The target is a response regulator from Alphaproteobacteria.

Target sequence: MNILIVEDEAVLAMALEHAIEDAGHAVAGWATCLSEANALIETGTADLALVDIHLADGVTGVEVADRLGRETGAAVVFMTANAKLIPEDFVGALGVIAKPYTSGGLQAVLKYLEQGITAPPPSLTPPSGLTLAPDYHDRWSR

Starting minibinder sequence: HFFIRRIIRILKEIAQPIFREYRPLWAKGRRRSRRYRRIRRELLRLVREIERLERELAREEARQ

A model of the two together, with the target as the first chain:
């Protein structure tokens, strides 16, 4: 998969890039704030976006996720220590990965998401590190 | 565990300017250059050290 990273912390962004490439996927781009994410939306070439709610320009990750899902067709998954900040409808996102996460936990999530995005519904069970949005809960968790 | 938290913060602060140097090289497709590979290795070393210290901090906090 081609995966967008929307994360402003250097260590987390680097850890994400490394984990994505180790899983056999590609990083399609990096954004650290809303304006950079908007520039990436214009390219429209990602399968998945991993979006932190807190970015360099504030709590703009929900707006980034909404635009990415609506305007690019990319699947969106939030990444946050505080899932309470996510709107109840997830703005169309698949779900959320709780911080902190492990490299192994992220690998399991990426494997599940690849299956679900490529050939829905996924045959794997949802990994413990991923909480599915209500819209996806019944469709993707058998 | 005060010292472990402080070391983690210092390492994150060291990583930030290195990441600012790394990101343009990644974006321009210069991923084969010696400079890119050196900077990437340095960043990954910092990531691994921070992860090690975070595990150590978790063990220290569990004992208290």
């Amino acid at each position: 998969m081609n995966i967008l990273i929307v994360e402003d912390e250097a260590v987390l962004a680097m850890a994400l890039e490394h984990a994505i490439e180790d899983a056999g996927h590609a990083v399609a781009g990096w954004a650290t704030c809303l304006s950079e994410a908007n520039a990436l939306i214009e390219t429209g070439t990602a399968d998945l976006a991993l979006v932190d709610i807190h970015l360099a320009d504030g709590v703009t990750g929900v707006e980034v996720a909404d635009r990415l899902g609506r305007e690019t067709g990319a699947a969106v998954v939030f990444m946050t220590a505080n899932a309470k900040l996510i709107p109840e409808d997830f703005v169309g996102a698949l779900g959320v990965i709780a911080k902190p996460y492990t490299s192994g936990g992220l690998q399991a999530v990426l494997k599940y998401l690849e299956q679900g995005i490529t050939a829905p519904p996924p045959s794997l069970t949802p990994p413990s590190g991923l909480t599915l949005a209500p819209d996806y809960h019944d469709r993707w968790s058998r | 565990h005060f010292f472990i938290r402080r070391i983690i913060r210092i390492l994150k602060e060291i990583a930030q300017p290195i990441f600012r140097e790394y990101r343009p090289l990644w974006a321009k497709g210069r991923r084969r250059s010696r400079r890119y590979r050196r900077i990437r290795r340095e960043l990954l070393r910092l990531v691994r050290e921070i992860e090690r210290l975070e595990r150590e901090l978790a063990r220290e906090e569990a004992r208290q």

Every structure and binding outcome here comes from computation rather than experiment.

Once Q is replaced with V at position 16, the binder is predicted to grip the target about as tightly as the starting design does. Q16, in the binder's first helix, rests against target A10 and hydrogen bonds to its backbone. Valine makes no lasting contact, so that bond appears dispensable. The starting design remains the current lead.

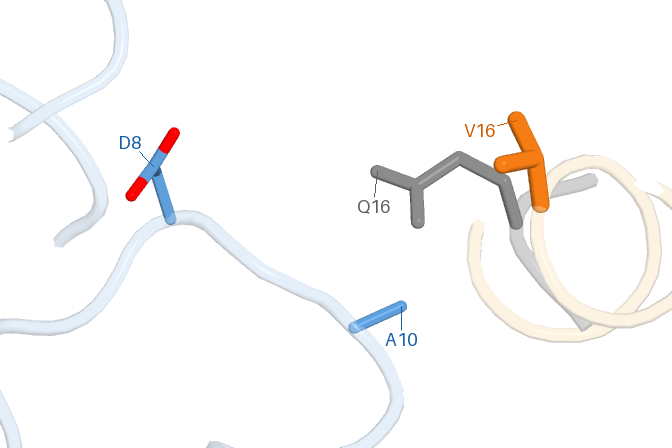
Q to V at position 16 beside target D8 and A10, with the old side chain gray, the new one orange and target residues blue. Throughout, dashed lines are the polar contacts of just the one model drawn; a bond that most other predictions lack is treated as absent in the text.

The next design combines Q to F at position 16, F to V at position 19 and W to F at position 26, which the calculations indicate disfavors complex formation. In the current lead, F19 lies against target A10, A13 and W30, while W26 covers target V27, G29 and W30. Shrinking both may leave this surface poorly covered, but the design cannot be placed reliably, and no single replacement can be blamed.

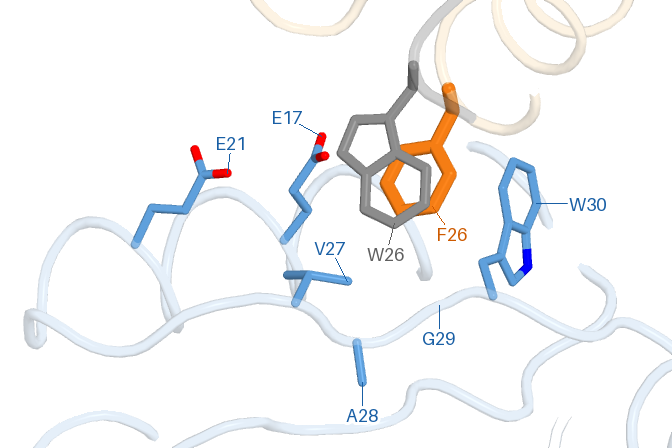
W to F at position 26, with target E17, E21 and V27 through W30.

After Q to M at position 16, predicted binding deteriorates. Methionine cannot donate glutamine's hydrogen bond to target A10, but neither can the tolerated valine. Without a dependable model of the complex, the difference goes unexplained.

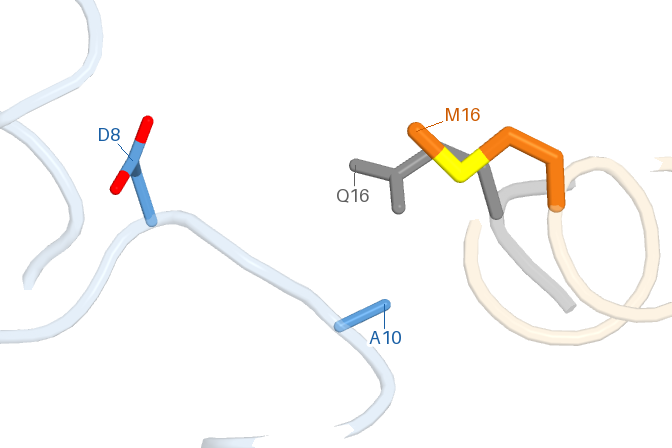
Q to M at position 16, near target D8 and A10.

For this binder, Y to L at position 22 is computed to be binding-neutral. Y22, in the first helix, leans on target M14 and W30. Leucine might supply similar nonpolar contact, although where this design sits on the target is uncertain. The tyrosine stays.

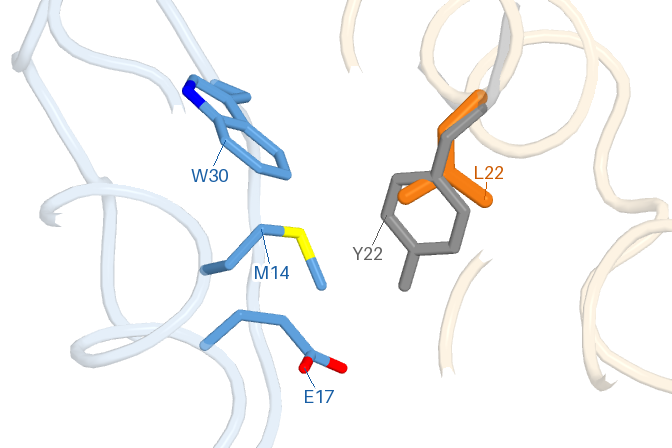
Y to L at position 22, with target M14, E17 and W30.

Introducing F to V at position 19, R to N at position 40 and I to L at position 50 is expected to lower binding. In the current lead's second helix, R40 forms salt bridges with target E17 and E21, and I50 touches target V11. Losing the positive charge along with the F19 ring is a plausible cost, though the new contacts are unresolved.

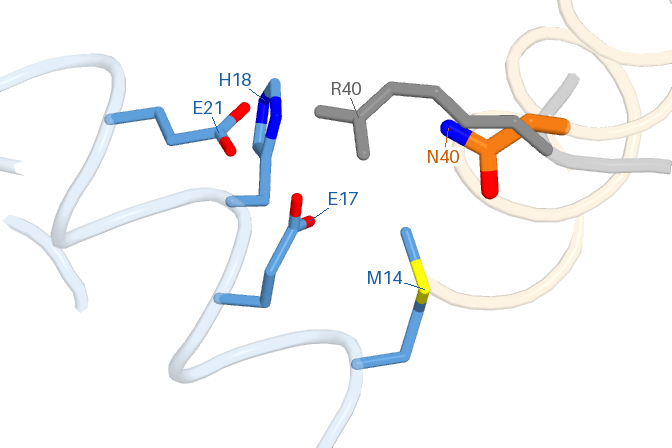
R to N at position 40, overlaid on the earlier design's pose, with target M14, E17, H18 and E21.

With F to L at position 19, R to N at position 40 and L to W at position 43, the binder is predicted to hold the target more loosely than the current lead does. The same ring and charge disappear, and binder L43, which sits against target M14, becomes much bulkier. Crowding could add to the loss, but no trustworthy bound arrangement emerges to show it.

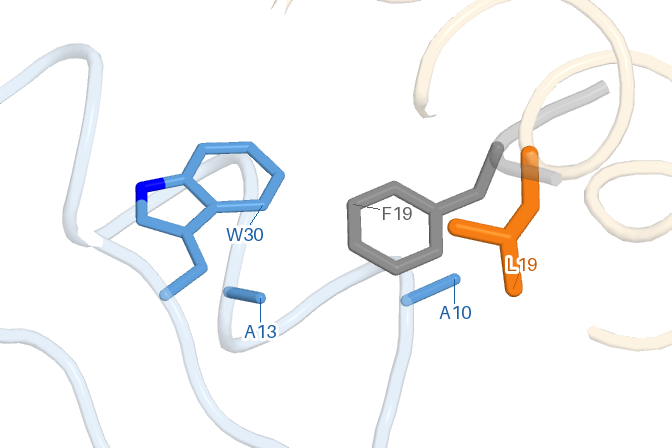
F to L at position 19, overlaid on the earlier design's pose, with target A10, A13 and W30.

The calculations indicate that R to I at position 40, on its own, disfavors complex formation. Although this design's placement is uncertain, isoleucine cannot form arginine's salt bridges with target E17 and E21. The likely lesson is that this acidic patch prefers a positive partner.

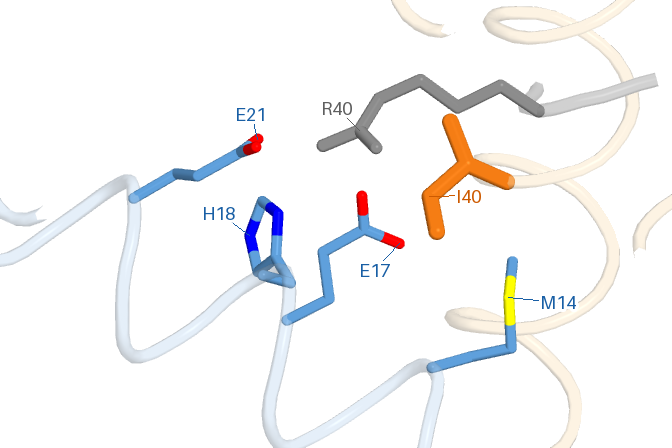
R to I at position 40, with target M14, E17, H18 and E21.

Modelled binding after V to A at position 47 remains comparable. In the second helix, V47 touches target V11 and A15, whereas the smaller alanine reaches only V11. The contact with target A15 seems to matter little here, and the current lead is unchanged.

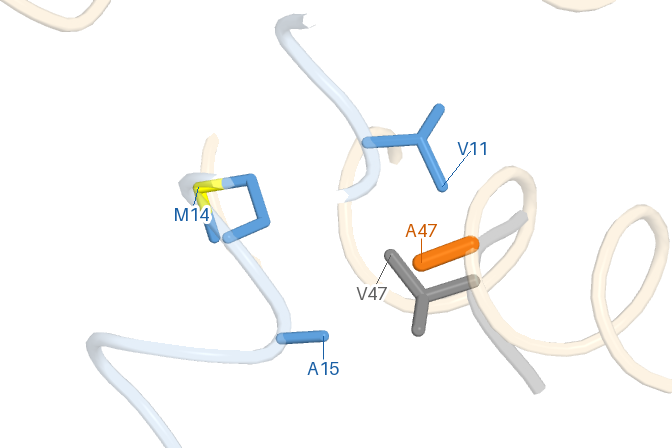
V to A at position 47, with target V11, M14 and A15.

Together, F to L at position 19, R to Y at position 23 and R to K at position 48 are predicted to hinder binding. Binder R23 lies against target W30 and pairs with target E36, while binder R48 only grazes target H18. Tyrosine cannot keep that salt bridge, and the F19 ring is gone again. Either loss could matter, but the complex is too uncertain to show what replaces those contacts.

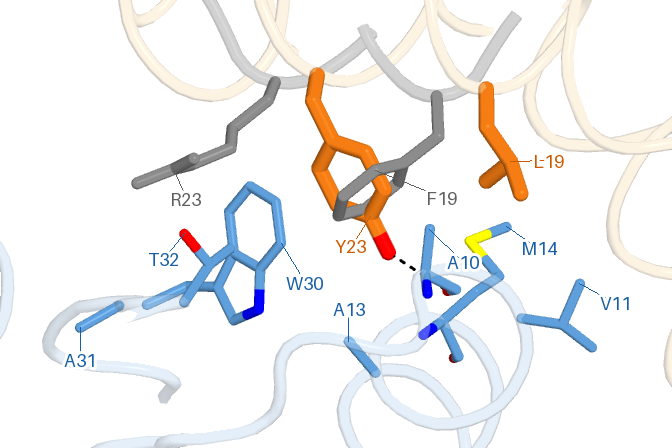
R to Y at position 23 and F to L at position 19, with target residues including A10, A13, M14 and W30.

Introducing H to S at position 1, I to Q at position 7 and R to K at position 40 is expected to raise binding. Binder positions 1 and 7 make no persistent target contact before or after. K40 preserves the positive charge and the salt bridge to target E21, though not the one to E17. These contacts do not explain the gain. All three replacements carry forward into the current lead.

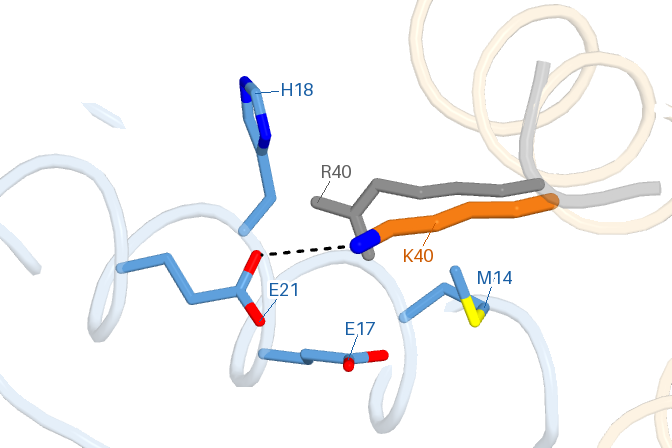
R to K at position 40, with target M14, E17, H18 and E21.

With Q to E at position 16, L to F at position 44 and V to A at position 47, the predicted grip is looser than the current lead's. Beforehand, binder Q16 hydrogen bonds to the backbone of target D8 and A10, and binder L44 fits against target M14 and H18. A rigid ring may suit that space poorly, especially as alanine at position 47 is tolerated alone in the starting design. The new geometry is unreliable, however, so the cause stays open.

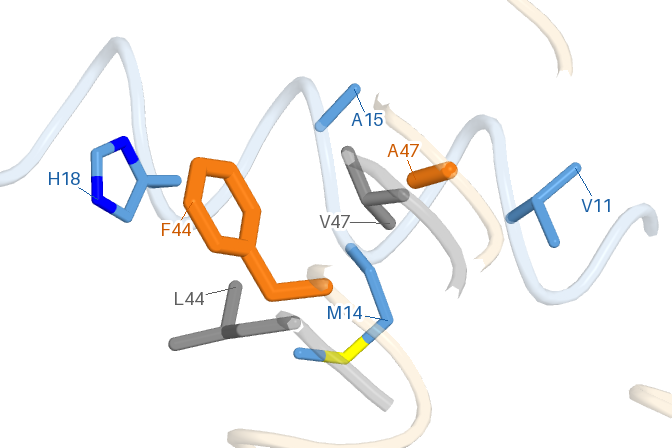
V to A at position 47 and L to F at position 44, with target V11, M14, A15 and H18.

Combining Q to E at position 16, R to G at position 31 and I to V at position 50 strongly favors complex formation in the calculations. Binder E16 keeps the contact and backbone hydrogen bond with target A10 but loses the bond to D8, and binder V50 still meets target V11. Elsewhere, binder K40 gains a salt bridge to target E17, while binder W26 loses its hydrogen bond to that residue. Position 31, in the binder's loop, has no stable target contact either way, though glycine might ease the turn between helices. The credit belongs to the set, which becomes the current lead.

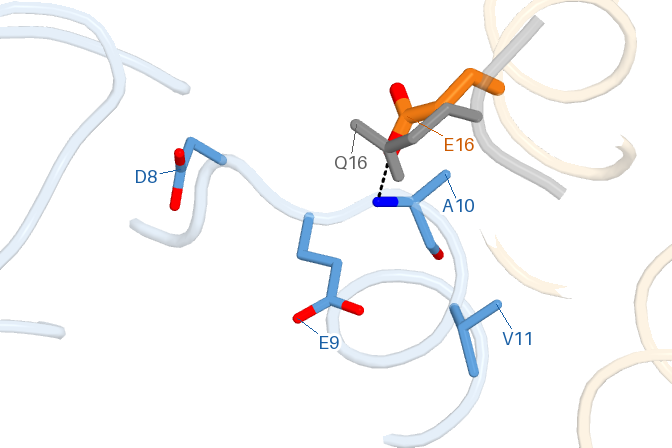
Q to E at position 16, with target D8, E9, A10 and V11.

After F to P at position 3, predicted binding remains comparable. Neither residue engages the target, and proline is generally easier to accommodate at the start of a helix than in its middle. The replacement is not kept.

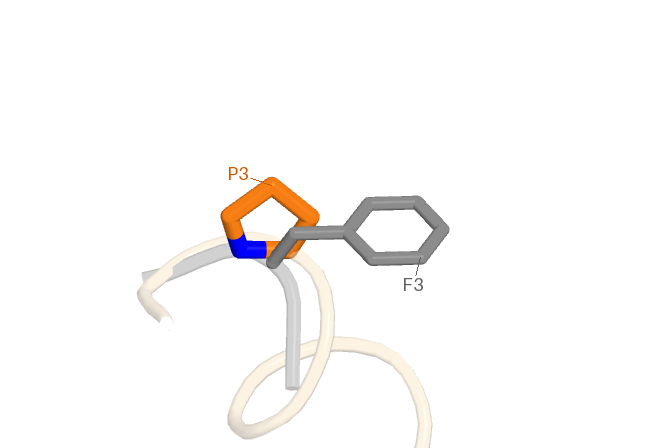
F to P at position 3, with no target residue near enough to draw.

The combination of W to F at position 26, L to I at position 46 and V to Q at position 47 is computed to hinder binding severely. Binder F26 still reaches target V27 but loses G29 and W30, and binder I46 merely brushes target V11. Binder Q47 retains valine's contacts with target V11, M14 and A15, but brings a polar amide to that nonpolar patch. This mismatch and the smaller ring may both contribute, and the current lead stands.

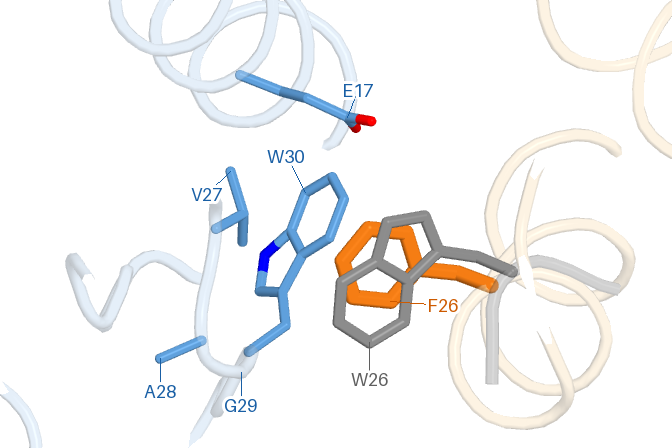
W to F at position 26, with target E17 and V27 through W30.

Introducing P to R at position 24 is predicted to raise binding greatly. Neither residue holds a contact with the target, and binder W26 actually gives up target V27 and G29, so direct contacts do not account for the gain. Proline lacks the backbone hydrogen needed for regular helical bonding, so removing it may steady the first helix near R23 and W26. This design becomes the current lead.

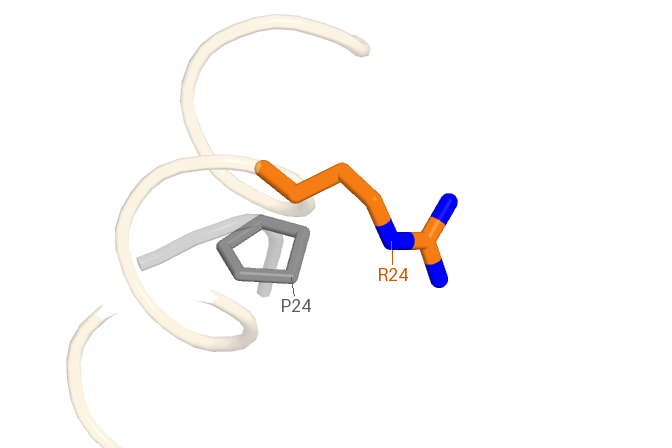
P to R at position 24, with no target residue close enough to appear.

Once R is replaced with V at position 23, the binder is expected to grip more loosely than the current lead does. Valine still touches target W30 but forfeits the salt bridge to target E36. Binder W26 picks up target A28 and G29, apparently too little to compensate, and the arginine stays.

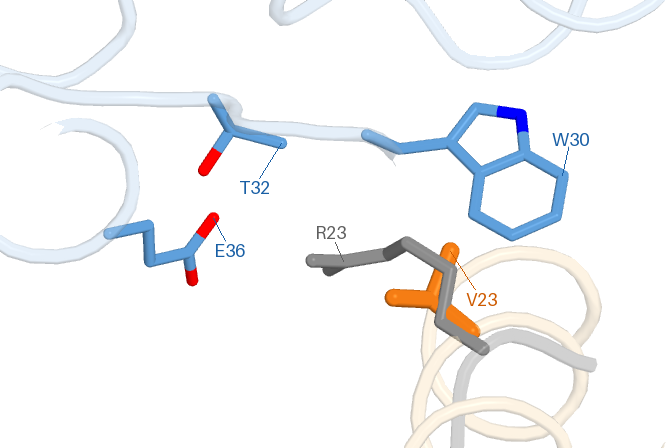
R to V at position 23, with target W30, T32 and E36.

The best design overall carries S1, Q7, E16, R24, G31, K40 and V50. Its interface is modelled with confidence, and it is predicted to bind far better than the start.

Its sequence: SFFIRRQIRILKEIAEPIFREYRRLWAKGRGRSRRYRRIKRELLRLVREVERLERELAREEARQ

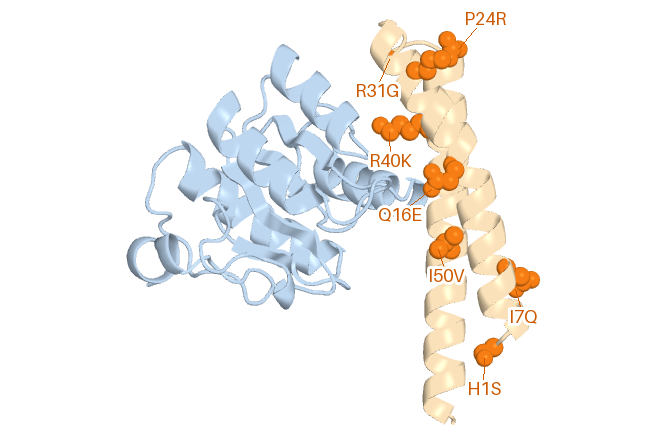
The whole final complex, with the target pale blue, the binder pale orange and side chains that differ from the start as orange spheres.

The predictions favor a nonpolar binding face flanked by positive charges. On the binder's first helix, aromatic F19, Y22 and W26 gather around target W30, with F19 also covering target A10, A13 and M14. On the second, aliphatic L43, L44, V47 and V50 cover target V11, M14, A15 and H18. Binder R23 pairs with target E36, and binder K40 with target E17 and E21, and single replacements support a positive charge at both positions. Binder K12 also pairs with target E9, though its importance is untested.

At binder position 16, beside target A10, the predictions accept glutamine, valine or, in the best design, glutamate, but disfavor methionine. They also prefer arginine to proline within the helix at position 24. They argue against nonpolar residues at positions 23 and 40 and, on the weaker evidence of combined replacements, against smaller side chains at 19 and 26, bulky rings at 43 and 44, and a polar side chain at 47.